The target was a MIP18 family-like domain-containing protein from Leptospiraceae.

Target sequence: MLEAPTNMLEEQIYEEIKKVEDPEIGISVAELGLIYRIKVEGSKAKIDMTYTSMACPAGPQMKQQIKDHTLRVEGITDAQVEVVWIPKWDPREMATEEAKMDLGIFD

Starting nanobody, numbered sequentially along the chain: EVQLVESGGGLVQPGRSLTLSCAASGFTFGDYITGWYRQAPGKQRELVATIFDGDIGYHDSVKGRFTISRDNAKNSIYLQMNSLRPEDTALYYCAADEDSIRGKMYWGQGTQVTVSS

This is the structural model for those sequences.
Amino acid sequence: MLEAPTNMLEEQIYEEIKKVEDPEIGISVAELGLIYRIKVEGSKAKIDMTYTSMACPAGPQMKQQIKDHTLRVEGITDAQVEVVWIPKWDPREMATEEAKMDLGIFD
Amino acid sequence: EVQLVESGGGLVQPGRSLTLSCAASGFTFGDYITGWYRQAPGKQRELVATIFDGDIGYHDSVKGRFTISRDNAKNSIYLQMNSLRPEDTALYYCAADEDSIRGKMYWGQGTQVTVSS
Repeated sequence: MLEAPTNMLEEQIYEEIKKVEDPEIGISVAELGLIYRIKVEGSKAKIDMTYTSMACPAGPQMKQQIKDHTLRVEGITDAQVEVVWIPKWDPREMATEEAKMDLGIFD
Repeated sequence: EVQLVESGGGLVQPGRSLTLSCAASGFTFGDYITGWYRQAPGKQRELVATIFDGDIGYHDSVKGRFTISRDNAKNSIYLQMNSLRPEDTALYYCAADEDSIRGKMYWGQGTQVTVSS
């Protein structure tokens, strides 16, 4: 993530979101670096995420899955998933080393 | 053959409006992350506005002044630019993200917008 979790609820949300995979790539959205930030205010969570060009056909499905997994966290009653475009997703900087290998990125 | 053709640039006074258009051939805008970039002299190219499906994003410097839209029937995207400022002066590019893993983009040739008294 571009901004690290700052409390236990944000960390629990991140752990749930790790279970969501990009349906076209088959890799966790967290390992790909598609989750930019998680913010909790009271019982409300806001998730900033982005898309890959490969995931565009499945974008709405992925947003819904991220929302559903966020709502599984005890203490969260509302979740807003926002697609953000800045910074532009760059797997060389944002994906884990394992995800980069799976994407065929060998730097 | 993929082509992106921008139009609508020009010289305008501060506070005025322009509409940029971009027509695509060889692919369908609705299937891609698309948008507008701009590059001022001596500066890096920067993202101005992006649209995919119902998800729209703007650079903070243009929020509330610029509006991106898509017309699927004409296979075109537009940028309505209101309350133009001298710092909006740039070469404006239409773009489509072909392969974000490889960093490959389709680009138009650009249309110049100059905002000057």

All structures and effects on binding described here were computed, and none was measured in a laboratory.

With D53F, the binder's predicted hold on the target tightened. Asp53, in the binder's CDR2, had only grazed Pro60 in a target helix, whereas Phe53 packed against it. A proline ring offers a nonpolar face, which probably suited an aromatic side chain better than a carboxylate. Elsewhere, binder Ser100 gained packing against target Ser53, and binder Ile33 lost its contact with target Cys56. This variant became the running best.

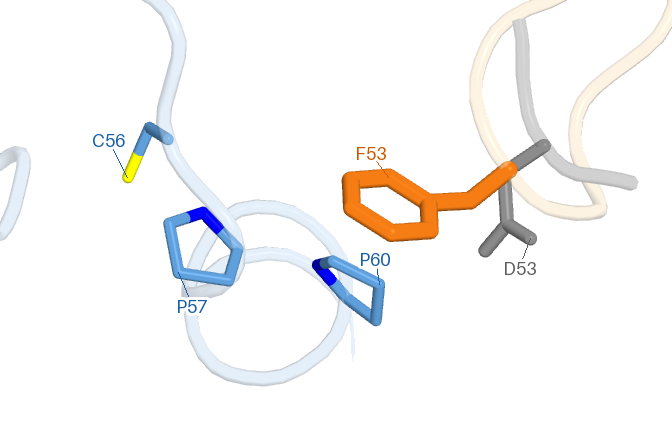
D53F beside target Cys56, Pro57 and Pro60, with the old side chain in gray, the new one in orange and the target's residues in blue. Each close-up shows one of several predicted models, with close polar atoms joined by dashes; the text follows the consensus of the predictions, so the two can differ.

Applied to the running best, D31W/G57M was predicted to be strongly detrimental to binding. Binder Asp31 in CDR1 had made only faint contact with target Cys56, as had binder Gly57 in CDR2 with target Trp85. The variant could not be placed reliably on the target, so there were no new contacts to interpret. Both swaps added bulk, but neither could be blamed individually.

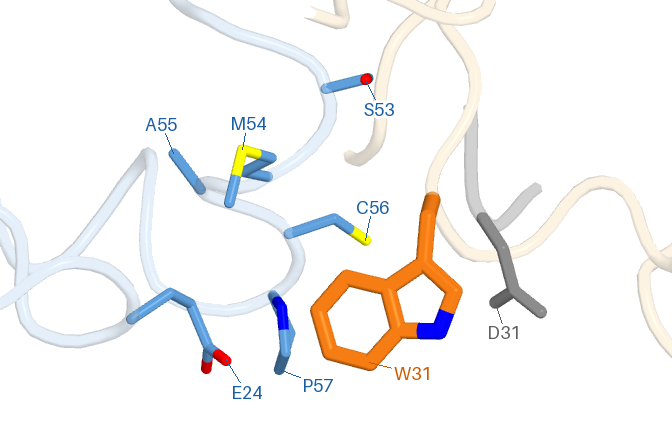
D31W with target Glu24 and the stretch from Ser53 to Pro57.

I101D greatly weakened predicted binding. Ile101, in the binder's CDR3, had rested against a hydrophobic cluster formed by target Trp89, Leu103 and Ile105. With aspartate there, no trustworthy complex emerged. The swap probably gave up that nonpolar packing and brought a charge to a surface poorly suited to it.

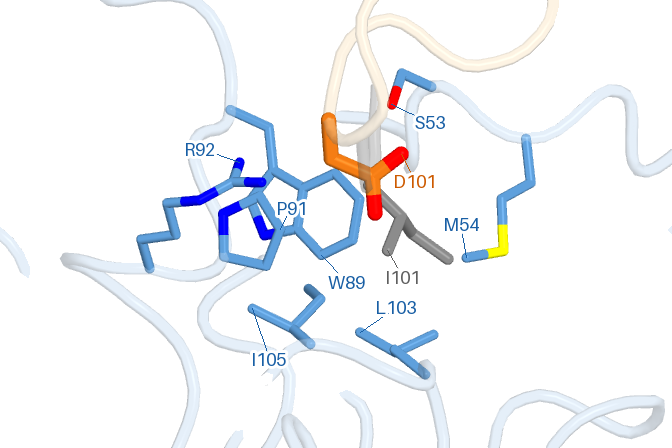
I101D among target residues including Trp89, Arg92, Leu103 and Ile105.

With I101Y, the modelled hold on the target loosened sharply. Binder Tyr101 kept the contact with target Trp89 but exchanged Leu103 and Ile105 for Met54 and Pro91, and made a backbone hydrogen bond to target Arg92. Binder Ser100 gained a hydrogen bond to target Lys88 while losing one to the backbone of target Ser53, and binder Met105 came away from Lys88. The larger ring apparently could not sit where isoleucine had, and unsettled its neighbors.

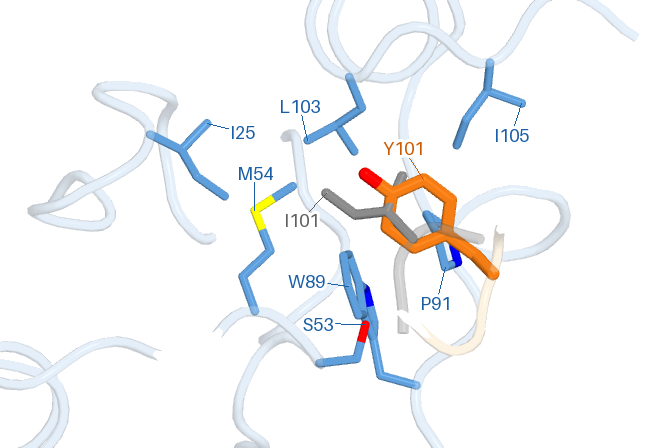
I101Y among target residues including Met54, Trp89, Pro91, Leu103 and Ile105.

S100L was predicted to be very harmful to binding. Binder Ser100 had been tied to target Ser53 by hydrogen bonds involving both backbone and side chain, and had packed against that serine and target Trp89. The leucine variant had no dependable bound position. Leucine lacks a hydroxyl and needs more room, so it likely broke up a close polar fit against the target loop.

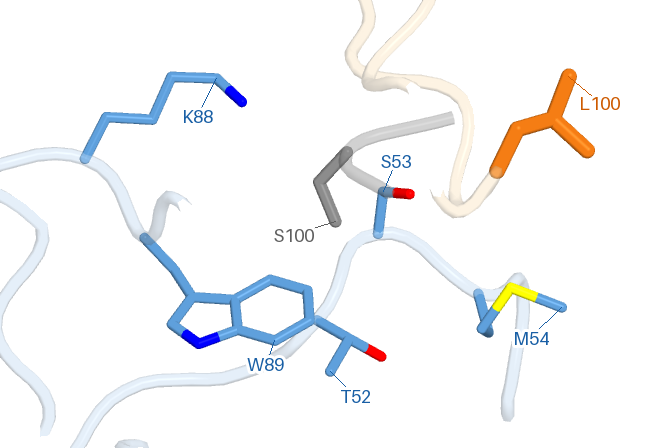
S100L laid onto the earlier design's pose, with target Thr52, Ser53, Met54, Lys88 and Trp89.

D55Y/H59Y weakened computed binding by a wide margin. In CDR2, binder Asp55 had formed a salt bridge with target Lys63 and a hydrogen bond to target Tyr51, while packing against Tyr51 and Val83. Binder His59 had leaned on target Ile86. How the variant would sit on the target was left uncertain. Loss of the charge pair was a plausible cause, although the effects of the two swaps were not separated.

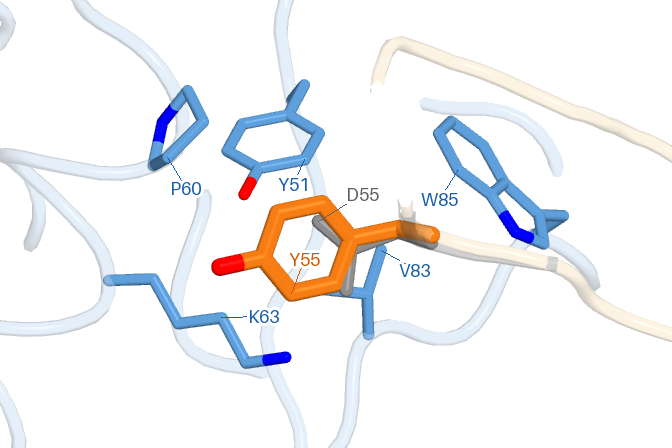
D55Y laid onto the earlier design's pose, with target Tyr51, Pro60, Lys63, Val83 and Trp85.

With I33L/D55Y, the predicted grip on the target became far looser. Binder Ile33 in CDR1 had packed against target Tyr51 and Trp85, so both swaps affected residues touching Tyr51. No convincing arrangement was found for the complex. A second poor result with Tyr55 was consistent with a need for the salt bridge to target Lys63, but the altered branching at position 33 could also have contributed.

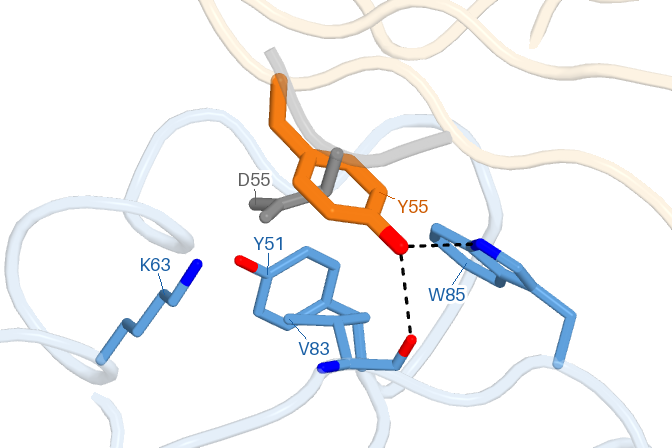
D55Y with target Tyr51, Lys63, Val83 and Trp85.

Applied to the running best, D99E was expected to damage binding severely. Binder Asp99 in CDR3 had merely brushed target Ser53, and glutamate kept the charge while adding a single methylene. Even so, the variant could not be positioned with confidence. The contacts did not explain so large an effect.

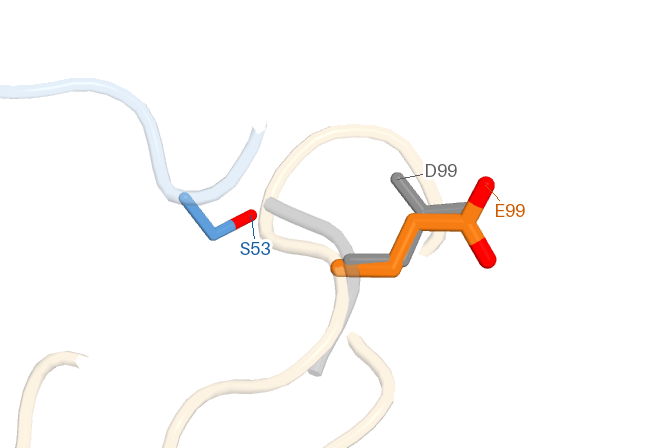
D99E beside target Ser53.

I33W made predicted binding much weaker. Binder Ile33 had lain against target Tyr51 and Trp85, whereas Trp33 kept Trp85 and met target Ser53 in place of Tyr51. Binder Phe52 also lost its packing against Trp85, and a new salt bridge between the binder's own Lys63 and target Glu82 did not compensate. The indole may have been too large to share this aromatic surface with Phe52.

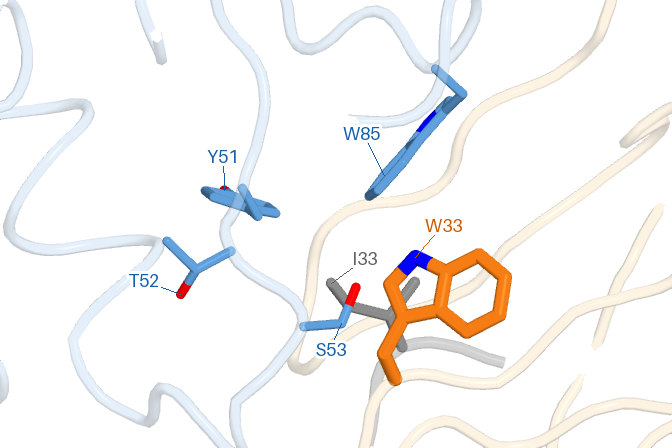
I33W with target Tyr51, Thr52, Ser53 and Trp85.

With I33L/R102K, the computed hold on the target slackened greatly. Binder Arg102 in CDR3 had only skimmed target Leu103, while binder Ile33 had been seated against target Tyr51 and Trp85. The variant gave no reliable structure of the complex. Its closer contacts made position 33 the likelier source of the loss, perhaps through a preference for isoleucine's shape, but leucine was not tested there alone.

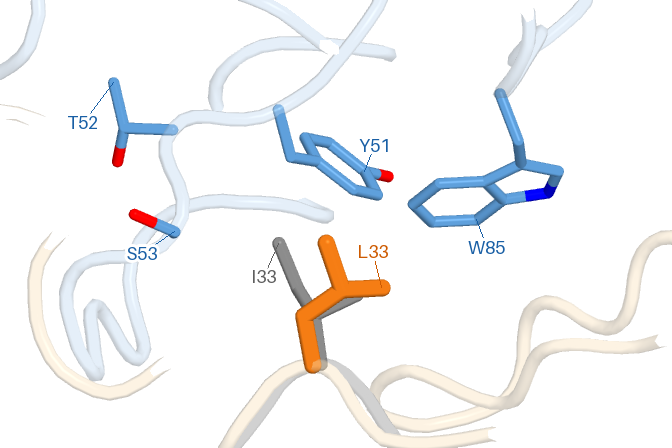
I33L with target Tyr51, Thr52, Ser53 and Trp85.

D97I was predicted to be highly detrimental to binding. Binder Asp97 in CDR3 had formed a salt bridge with target Lys88 and packed against target Ser53. The placement of the variant was too uncertain to show new contacts. Isoleucine cannot pair with a lysine's charge, which probably accounted for much of the loss.

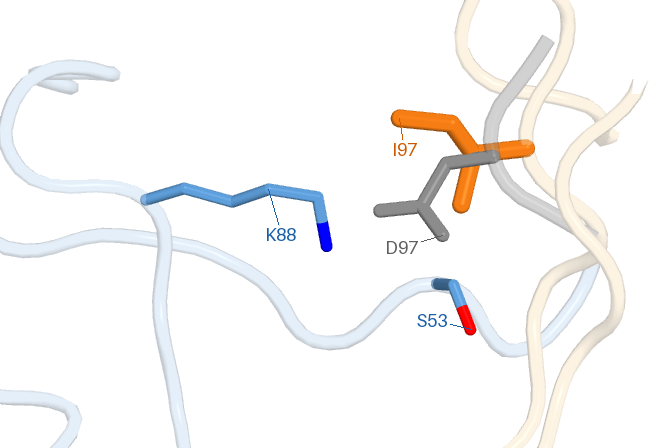
D97I laid onto the earlier design's pose, with target Ser53 and Lys88.

T50V/R102L strengthened predicted binding. Binder Val50 in CDR2 packed against target Trp85 as threonine had, but with a methyl in place of the hydroxyl, plausibly a better match for the indole. Binder position 102 remained peripheral, exchanging a faint contact with target Leu103 for one with target Arg92. Binder Asp31 gained packing against target Cys56, and framework Leu47 lost its contact with Trp85. This variant alone did not show which swap helped. Both were carried forward with D53F as the running best.

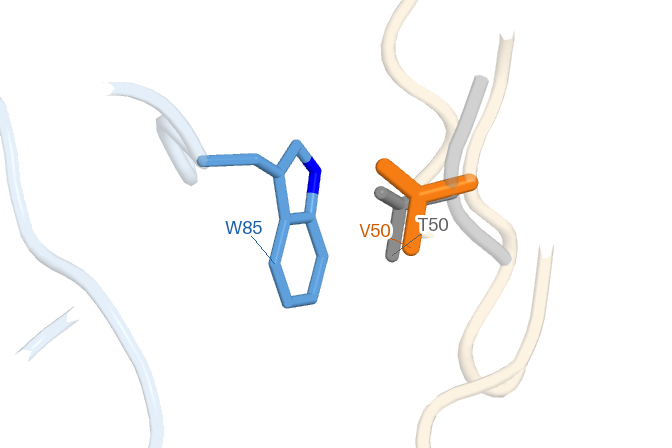
T50V beside target Trp85.

With I33H/E98A, the modelled hold was far looser than that of the new running best. Binder Ile33 had packed against target Tyr51 and Trp85, whereas binder Glu98 in CDR3 had scarcely reached target Ser53. No credible binding geometry emerged. A polar imidazole may have been a poor substitute for isoleucine against those rings, though removing the glutamate could have added to the cost.

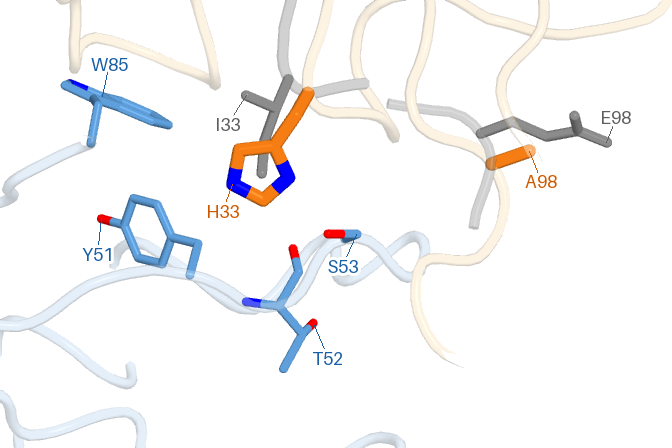
I33H/E98A with target Tyr51, Thr52, Ser53 and Trp85.

Applied to the running best, E98V was predicted to be detrimental to binding. Binder Val98, like the glutamate before it, only grazed target Ser53, but binder Asp97 and Ser100 both lost their packing against that serine. This suggested that position 98 mattered through the shape of CDR3, which a β-branched residue may have altered.

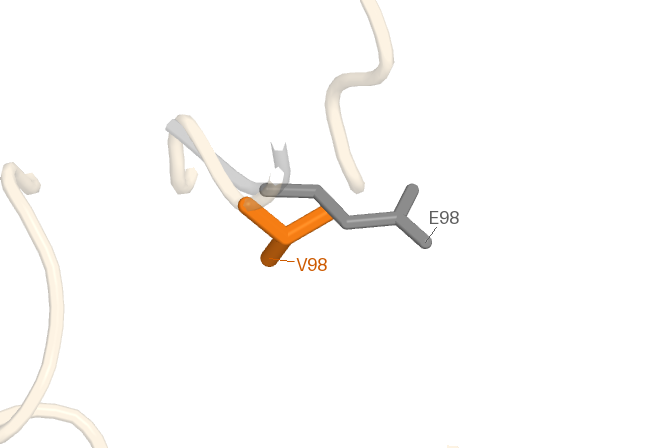
E98V, with no target residue close enough to be drawn.

L102R weakened predicted binding. Binder Leu102 had lightly touched target Arg92, and the restored arginine lightly touched both Arg92 and Leu103. Because Val50 stayed in place, this reversal showed that leucine made its own contribution to the running best. The sparse contacts gave no clear reason, although a positive charge near target Arg92 may have been unfavorable.

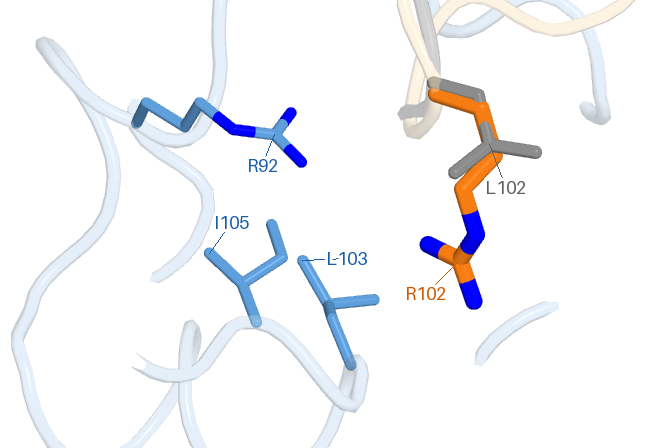
L102R with target Arg92, Leu103 and Ile105.

With G30I/G57F, the predicted hold on the target was essentially unchanged. Binder Ile30 in CDR1 stayed at the fringe of target Cys56, as glycine had. Binder Phe57 packed against target Val84, Trp85 and Ile86, where glycine had hardly met Trp85. Binder His59 also gained packing against target Ile86, and binder Ser100 against target Thr52. The broader contact brought no net benefit, and the swaps were not kept.

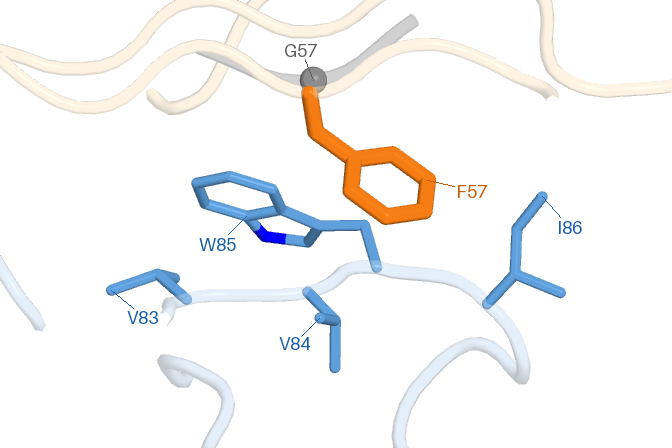
G57F with target Val83, Val84, Trp85 and Ile86.

V50A was expected to be unfavorable for binding. Binder Ala50 still packed against target Trp85, and binder Leu47 and His59 gained contacts with target Trp85 and Ile86 respectively, while binder Asp31 lost its packing against target Cys56. Alanine probably covered the indole less fully than valine, and the added contacts nearby did not make up the difference.

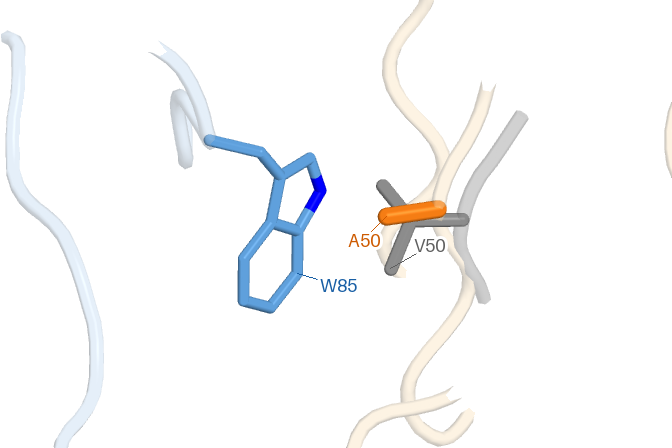
V50A beside target Trp85.

D31F weakened computed binding. Binder Asp31 had packed against target Cys56, whereas Phe31 made no consistent contact with the target. The swap apparently gave up an existing contact and left a hydrophobic ring without a partner.

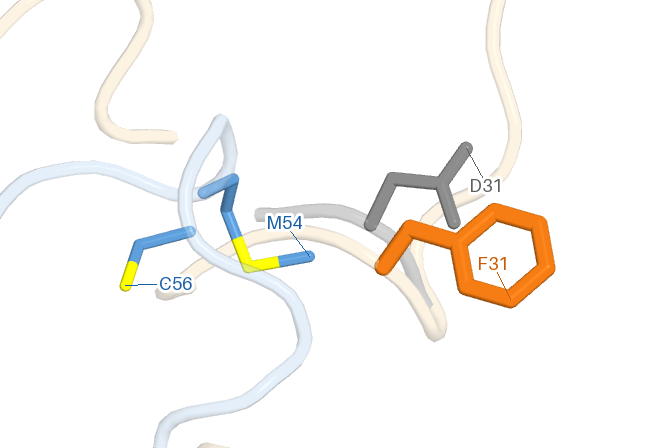
D31F with target Met54 and Cys56.

With I56M/D97Y, the binder's predicted hold loosened drastically. Binder Ile56 in CDR2 had been in only marginal contact with target Trp85, while binder Asp97 had packed against target Ser53 and paired with target Lys88. The variant had no well-defined position on the target. Loss of the salt bridge would fit both this result and that of D97I, although a cost from Met56 could not be excluded.

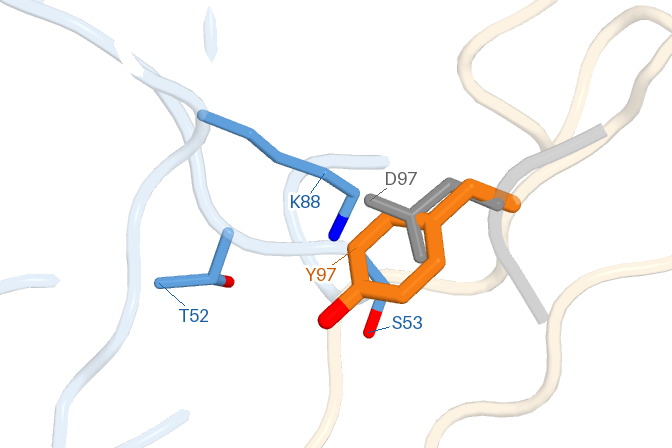
D97Y laid onto the earlier design's pose, with target Thr52, Ser53 and Lys88.

The best design overall was the T50V/D53F/R102L variant. Its predicted binding ranked far above that of the starting nanobody, and its interface was modelled with moderate confidence.

Final sequence: EVQLVESGGGLVQPGRSLTLSCAASGFTFGDYITGWYRQAPGKQRELVAVIFFGDIGYHDSVKGRFTISRDNAKNSIYLQMNSLRPEDTALYYCAADEDSILGKMYWGQGTQVTVSS

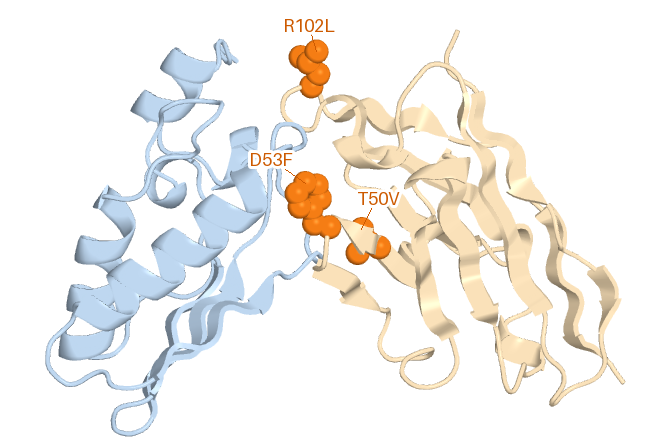
The whole final complex, with the target in pale blue, the binder in pale orange and the side chains of T50V/D53F/R102L as orange spheres.

The predictions favored a binder that covered the target's nonpolar surfaces with side chains of the appropriate size. Around target Tyr51 and Trp85, that meant binder Ile33 and Phe52, with Val50 preferred to alanine against Trp85. At binder position 53, phenylalanine was preferred to aspartate, and in the final design it lay against target Cys56, Pro57 and Pro60. The cluster of target Trp89, Leu103 and Ile105 favored the aliphatic Ile101 of the binder, and beside it leucine did better than arginine at position 102.

The favored designs also kept their polar anchors: binder Asp55 for target Lys63 and Tyr51, binder Asp97 for target Lys88, and the small, hydrogen-bonding binder Ser100 for target Ser53. The predictions argued against replacing these with large uncharged residues, and against tryptophan at binder position 33, phenylalanine at 31, and aspartate or tyrosine at 101. They also favored leaving binder Glu98 and Asp99 in place, even though both had little direct contact with the target.